Nanobody variants against a RelE/StbE family toxin

A lysine on one helix of the target, a RelE/StbE family addiction module toxin, meets all three binding loops of the starting nanobody. Beside it lies a hydrophobic patch bordered by a strand. All structures and binding outcomes here come from computation, not measurement.

Target: MGRTVKYKIIPTPHFVKNFSKLDEFVKKRIKIYLENIAEDPRSKGKMLKANRKGQWRYRIGDYRVIVNIQDENLVVLALEVGHRKNIYNS

Starting binder: EVQLLESGGGEVQPGGSLRLSCAASGFTFGDYYMHWYRQAPGKQREWVSTINDDGDITYAESVKGRFTISRDNAKNTLYLQMSSLRAEDTAVYYCARALFGPDSIDVWGQGTLVTVKP

The two are predicted to dock like this:
């Protein structure tokens, strides 16, 4: 039967606040990107090391999105978004 | 303070019409998929209609041709125009939002009751 497992992309309030400040073209690129990885969240991006255990990073142009991939809940929790120079200061 | 507040419910005769509104606050309304769901007594909540952030619309088969979803991004308001109402449309109607994809709802309204008298 169908093998497509689709994760739900759920933003945190922190993510929403920062996402709302982004340029419209950047917002659209990020939305499309996250919708496209929903079926296989680890097909793109990179696992973060050490102090960010369990977190995953996507690169979308000059922007970065940090998520928590929750396999048991089939959720990609979108934690942070910002310009590559600013994202790791949270 | 993200809020969705439905209004416009009430009693109506079969064949009648109602317009539901969902006032949104605390977020950038135009970025979101918006949905109407409904829940009849003793039943699970069922999907009614969706309008995405680009204005593309879909309907449940049971309401197609009778209900019209719309949004006014300038007023941060979602609408459901219901016509040709039937007894089976009696339910609490909820609006909901999803930022990423149609199934990723993260906020629900409180609901507004629609009663179609037999």
């Amino acid at each position: 039967m169908g093998r497509t497992v689709k994760y739900k992309i759920i933003p945190t309030p922190h993510f929403v606040k920062n996402f709302s400040k982004l340029d419209e073209f950047v917002k659209k690129r990020i939305k499309i990107y996250l919708e496209n990885i929903a079926e296989d969240p680890r097909s793109k991006g990179k696992m973060l090391k050490a102090n960010r255990k369990g977190q995953w990073r996507y690169r979308i142009g000059d922007y970065r999105v940090i998520v928590n991939i929750q396999d048991e809940n089939l959720v990609v929790l979108a934690l942070e978004v910002g310009h590559r120079k600013n994202i790791y200061n949270s | 303070e993200v809020q969705l507040l439905e209004s416009g419910g009430g009693e109506v005769q079969p064949g009648g019409s109602l317009r539901l509104s969902c006032a949104a606050s605390g977020f950038t309304f135009g970025d979101y998929y918006m949905h109407w769901y409904r829940q009849a007594p003793g039943k699970q909540r069922e999907w009614v209609s969706t309008i995405n952030d680009d204005g593309d619309i879909t309907y449940a088969e049971s309401v197609k041709g009778r209900f019209t979803i719309s949004r006014d991004n300038a007023k941060n308001t979602l609408y459901l125009q219901m016509s040709s109402l039937r007894a089976e449309d009696t339910a609490v109607y909820y609006c909901a939002r999803a930022l990423f994809g149609p199934d990723s709802i993260d906020v629900w309204g409180q609901g507004t009751l629609v009663t179609v008298k037999p």

Numbering runs sequentially along each chain, not by an antibody scheme. The lysine is target K31. It shares a backbone hydrogen bond with binder D31 in CDR1, forms a salt bridge with binder D53 in CDR2, and lies against binder F100 in CDR3. Every change is made to the binder, on the best design so far, called the incumbent.

With Y32F in place, predicted binding falls sharply. The CDR1 tyrosine only grazes target V16, yet without its hydroxyl the binder cannot be placed reliably. So faint a contact does not explain the loss.

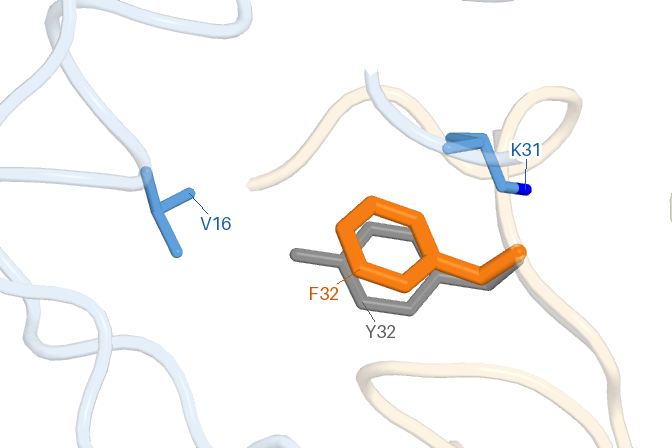
Y32F overlaid on the earlier pose near target V16 and K31, with the old side chain gray, the new one orange and target residues blue. Here and below, any dashes link polar atoms that lie close in one sampled model; the text counts only contacts that most of the models share.

When T58N is introduced into the incumbent, modelled binding is greatly weakened. This CDR2 threonine has no lasting contact with the target, and the asparagine variant has no dependable pose. The contacts offer no reason.

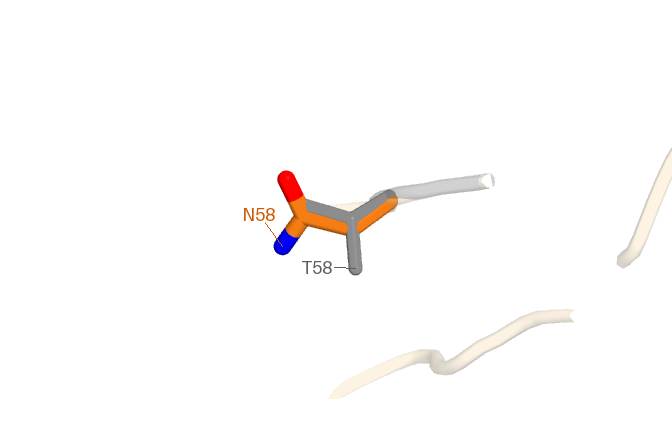
T58N overlaid on the earlier pose, with no target residue close enough to draw.

For L99Y, the computed verdict is strongly destabilizing for binding. In CDR3, L99 rests against target P11 and F19, whereas the tyrosine variant finds no convincing fit. A larger ring with a polar tip may suit this nonpolar spot poorly.

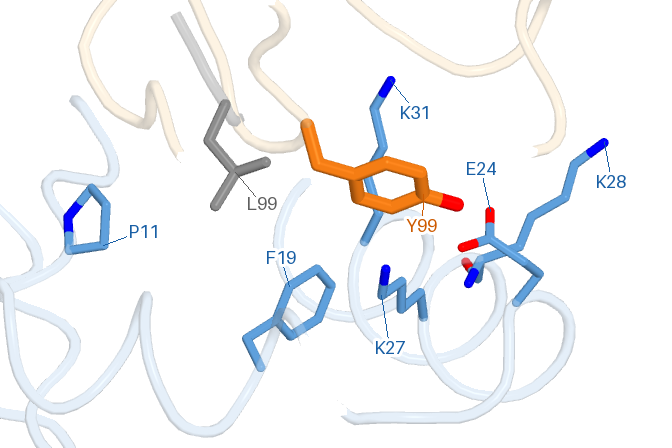
L99Y with target P11, F19, E24, K27, K28 and K31.

The predicted affinity with Y33G trails the incumbent's by far. Y33 in CDR1 just brushes target E35, and with glycine the docking becomes uncertain. The ring may support the neighboring loops, and glycine may also loosen the backbone.

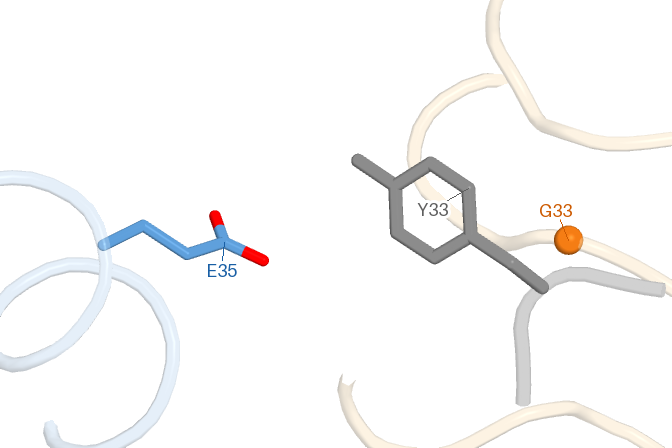
Y33G with target E35.

After G101H, modelled binding deteriorates severely. G101 in CDR3 makes a backbone hydrogen bond to target E35, and no trustworthy arrangement emerges with histidine. The close approach or the loop's turn plausibly depends on having no side chain here.

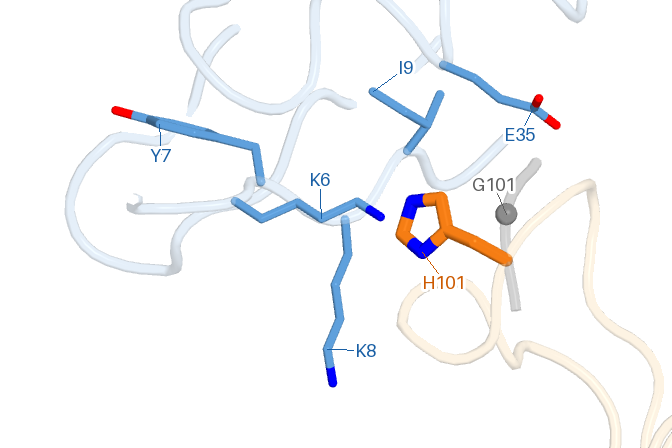
G101H overlaid on the earlier pose, with target K6, Y7, K8, I9 and E35.

With D103L in place, predicted binding drops steeply. The CDR3 aspartate makes only marginal contact with target K8, and the leucine variant's position is unresolved. Losing a negative charge near that lysine could remove a useful attraction.

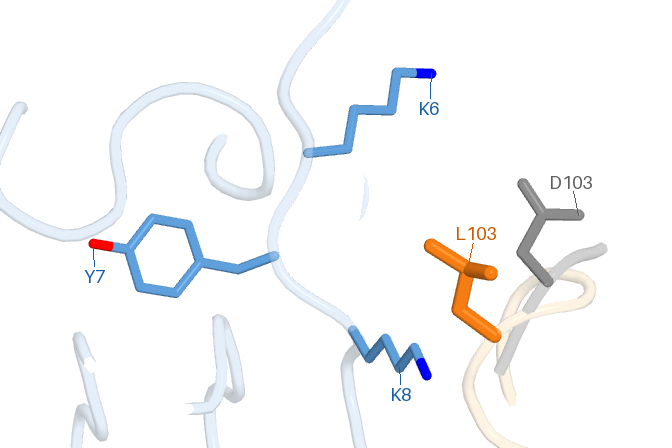
D103L with target K6, Y7 and K8.

When F100Y is introduced, computed binding is much weaker. F100 in CDR3 nestles among target I9, P11, F15, K31 and L34, while tyrosine leaves the complex ill defined. Burying a hydroxyl in these largely nonpolar surroundings is probably costly.

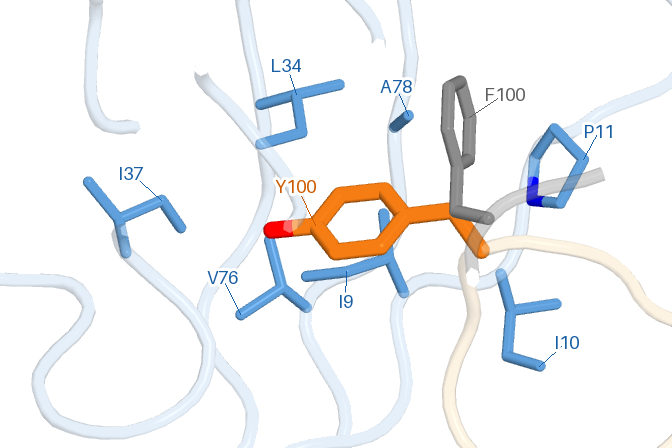
F100Y overlaid on the earlier pose, with target I9, I10, P11, L34, I37, V76 and A78.

The change I105V is predicted to destabilize binding. I105 in CDR3 scarcely reaches target I10, but shortening it by a carbon leaves no reliable pose. It may help brace the loop, though the contacts do not establish this.

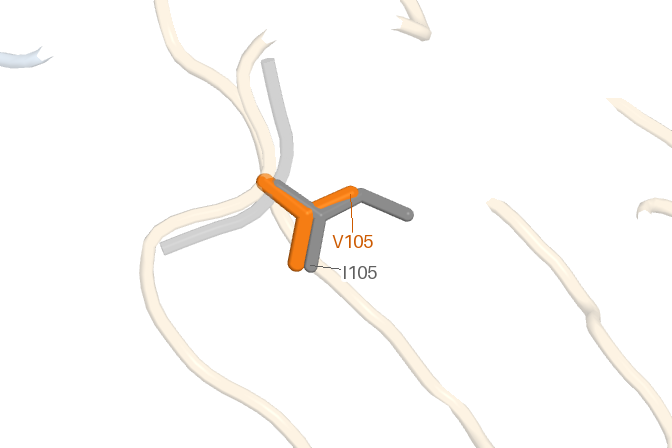
I105V, with no target residue near enough to show.

The expected affinity with S104T trails that of the incumbent. This CDR3 serine hydrogen bonds to the backbone of target I9. Threonine keeps a hydroxyl, but its placement is uncertain, perhaps because the added methyl crowds the strand.

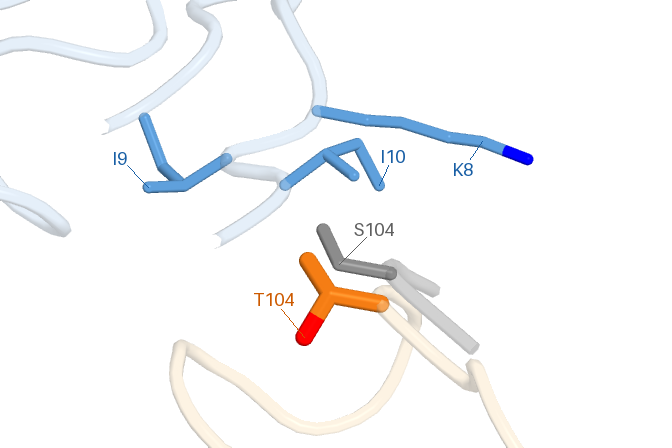
S104T with target K8, I9 and I10.

After D31S, predicted binding deteriorates. Binder D31 lies against target K27 and forms a salt bridge with it, despite the like charge of target E24 nearby. Serine gives no secure docking, suggesting that the bridge is worth more than relief from that repulsion.

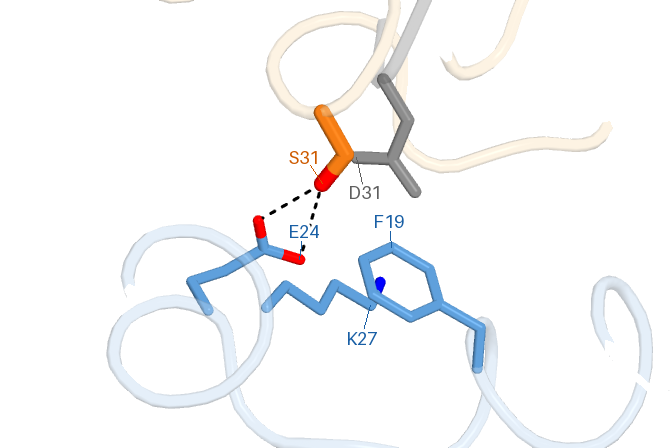
D31S with target F19, E24 and K27.

With D103W in place, modelled binding falls a long way. The light contact with target K8 gives way to an unsettled complex. Tryptophan, like leucine, replaces a small acid with hydrophobic bulk, so either charge or size could be responsible.

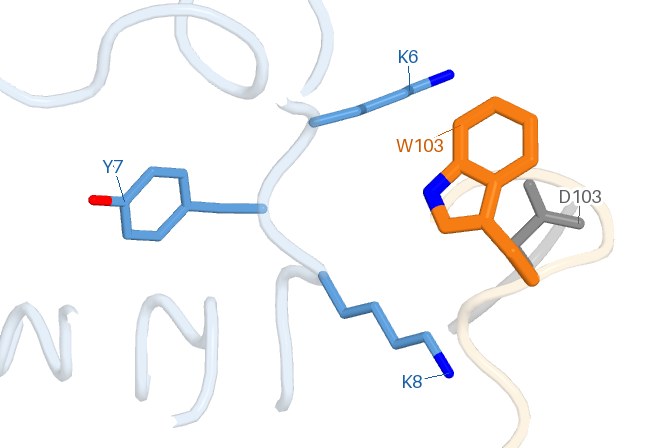
D103W overlaid on the earlier pose, with target K6, Y7 and K8.

When Y33N enters the incumbent, predicted binding is heavily weakened. Tyrosine skims target E35, and asparagine yields no credible pose. Alongside the glycine result, this suggests that a small polar group cannot supply the ring's support.

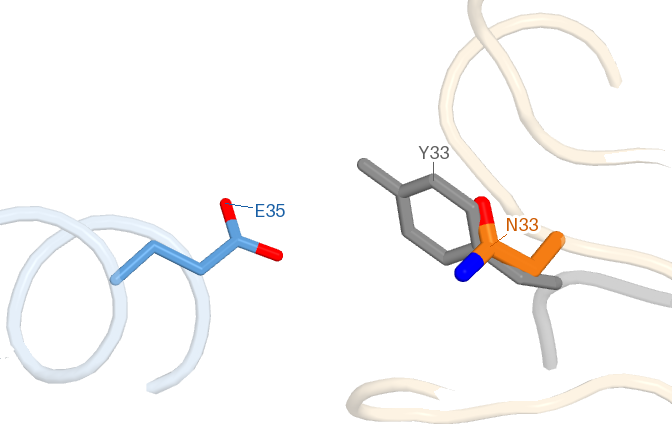
Y33N with target E35.

For L99K, the computed verdict is again strongly destabilizing. Leucine packs with target P11 and F19, whereas lysine gives no clear arrangement. Since lysine and tyrosine both fare badly, the position appears to favor a compact, nonpolar side chain.

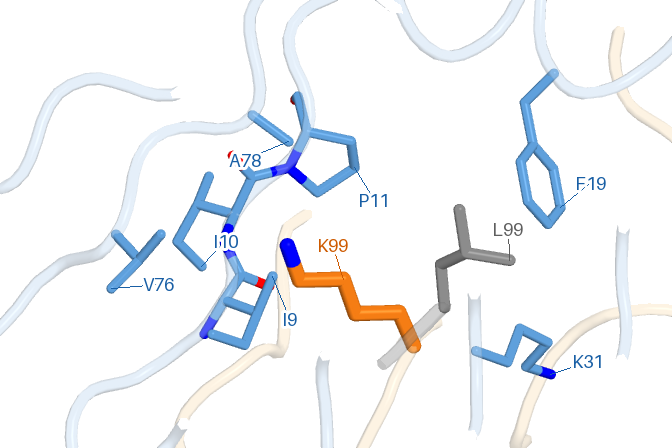
L99K overlaid on the earlier pose, with target I9, I10, P11, F19, K31, V76 and A78.

The predicted affinity conferred by A98S exceeds the incumbent's. Neither alanine nor serine holds a contact with the target from this position at the base of CDR3. Elsewhere, binder S104 gains packing against target K8 and binder D106 against target I10, while binder F100 loses its packing with target P11. Serine may therefore shift the loop toward the strand. A98S is carried forward as the new incumbent.

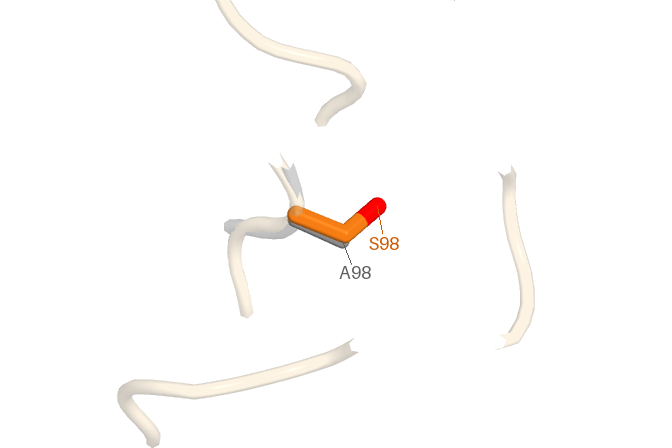
A98S, with no target residue close enough to draw.

After I57T, modelled binding remains comparable. This CDR2 position engages the target with neither side chain, which may be why a smaller, more polar residue is tolerated. The change is not kept.

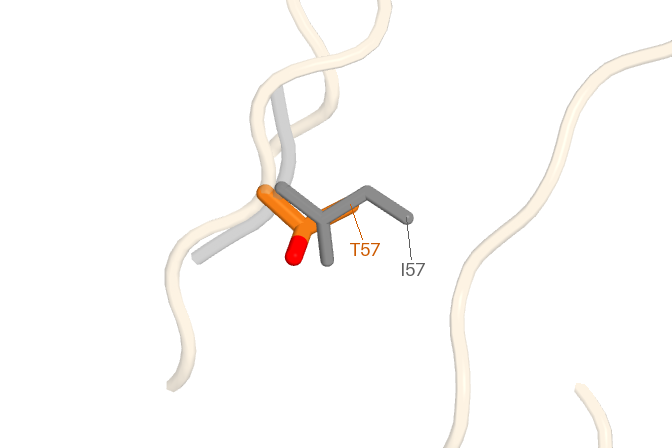
I57T, with no target residue near enough to show.

With D31F in place, predicted binding falls sharply. Phenylalanine cannot reproduce the aspartate's salt bridge to target K27, and the binder has no well-supported position. As with serine, the lost charge is a likely cause, and bulk may add to the penalty.

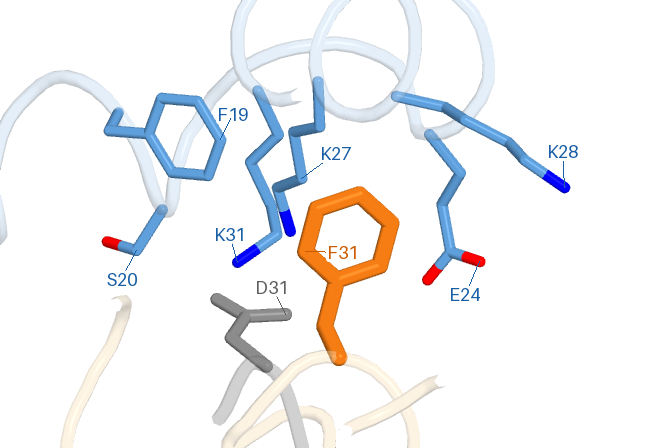
D31F with target F19, S20, E24, K27, K28 and K31.

When T58N is introduced into the A98S incumbent, computed binding is essentially unchanged. Neither threonine nor asparagine makes a persistent target contact. The large loss seen on the starting design does not recur, but the incumbent stays as it is.

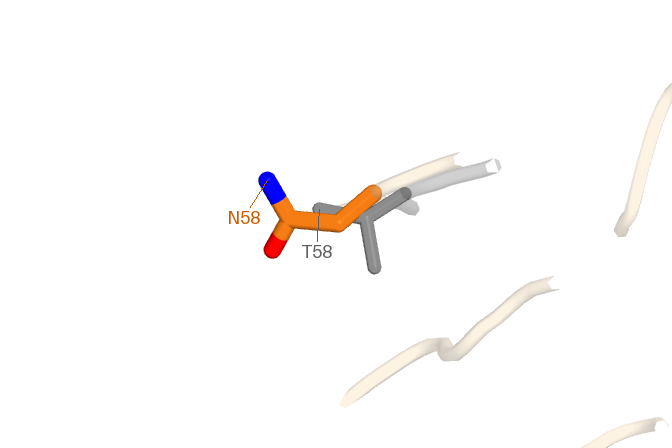
T58N, with no target residue within drawing range.

The predicted affinity conferred by Y32F on the A98S background far exceeds the incumbent's. Where tyrosine only grazes target V16, phenylalanine packs against it, and binder L99 gains contact with target F15. Removing the hydroxyl plausibly lets the ring settle onto the nonpolar valine. The same change is very harmful in the model without A98S, so its benefit appears to depend on that serine, perhaps through the seating of CDR3. Y32F is kept.

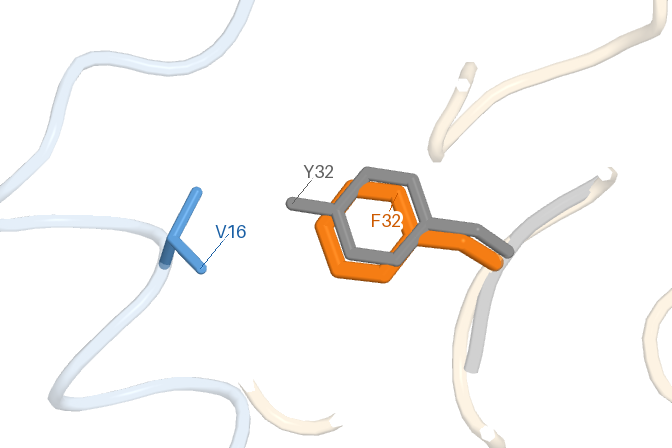
Y32F with target V16.

The best design overall is Y32F+A98S, predicted to bind far better than the start.

Final binder: EVQLLESGGGEVQPGGSLRLSCAASGFTFGDFYMHWYRQAPGKQREWVSTINDDGDITYAESVKGRFTISRDNAKNTLYLQMSSLRAEDTAVYYCARSLFGPDSIDVWGQGTLVTVKP

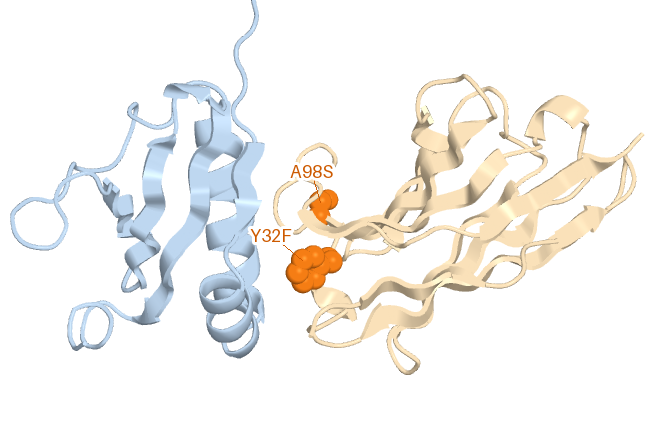
The whole final complex, with the target pale blue, the binder pale orange and the side chains changed by Y32F+A98S as orange spheres.

The predictions favor a binder that covers this target's hydrophobic patch with nonpolar side chains. In the final model, binder F100 contacts target I9, F15, F19, K31 and L34, binder L99 covers target P11, F15 and F19, and binder F32 meets target V16. Phenylalanine at 32 is favored only with serine at 98, which itself makes no steady contact.

Around that core, the model pairs binder acids with target lysines: D31 with K27, D53 with K28 and K31, D54 with K28, and D103 with K6. Of these acids, only D31 and D103 are tested by substitution. Small residues suit the close approaches, where binder G101 hydrogen bonds to target E35 and binder S104 to the backbone of target I9, while binder D106 adds packing on target I10.

On the backgrounds tried, the predictions disfavor tyrosine at binder positions 99 or 100, lysine at 99, added bulk at 101 or 104, and loss of the acid at 31 or 103. They also favor keeping binder Y33 and I105 at full size, even though both have little direct contact with the target.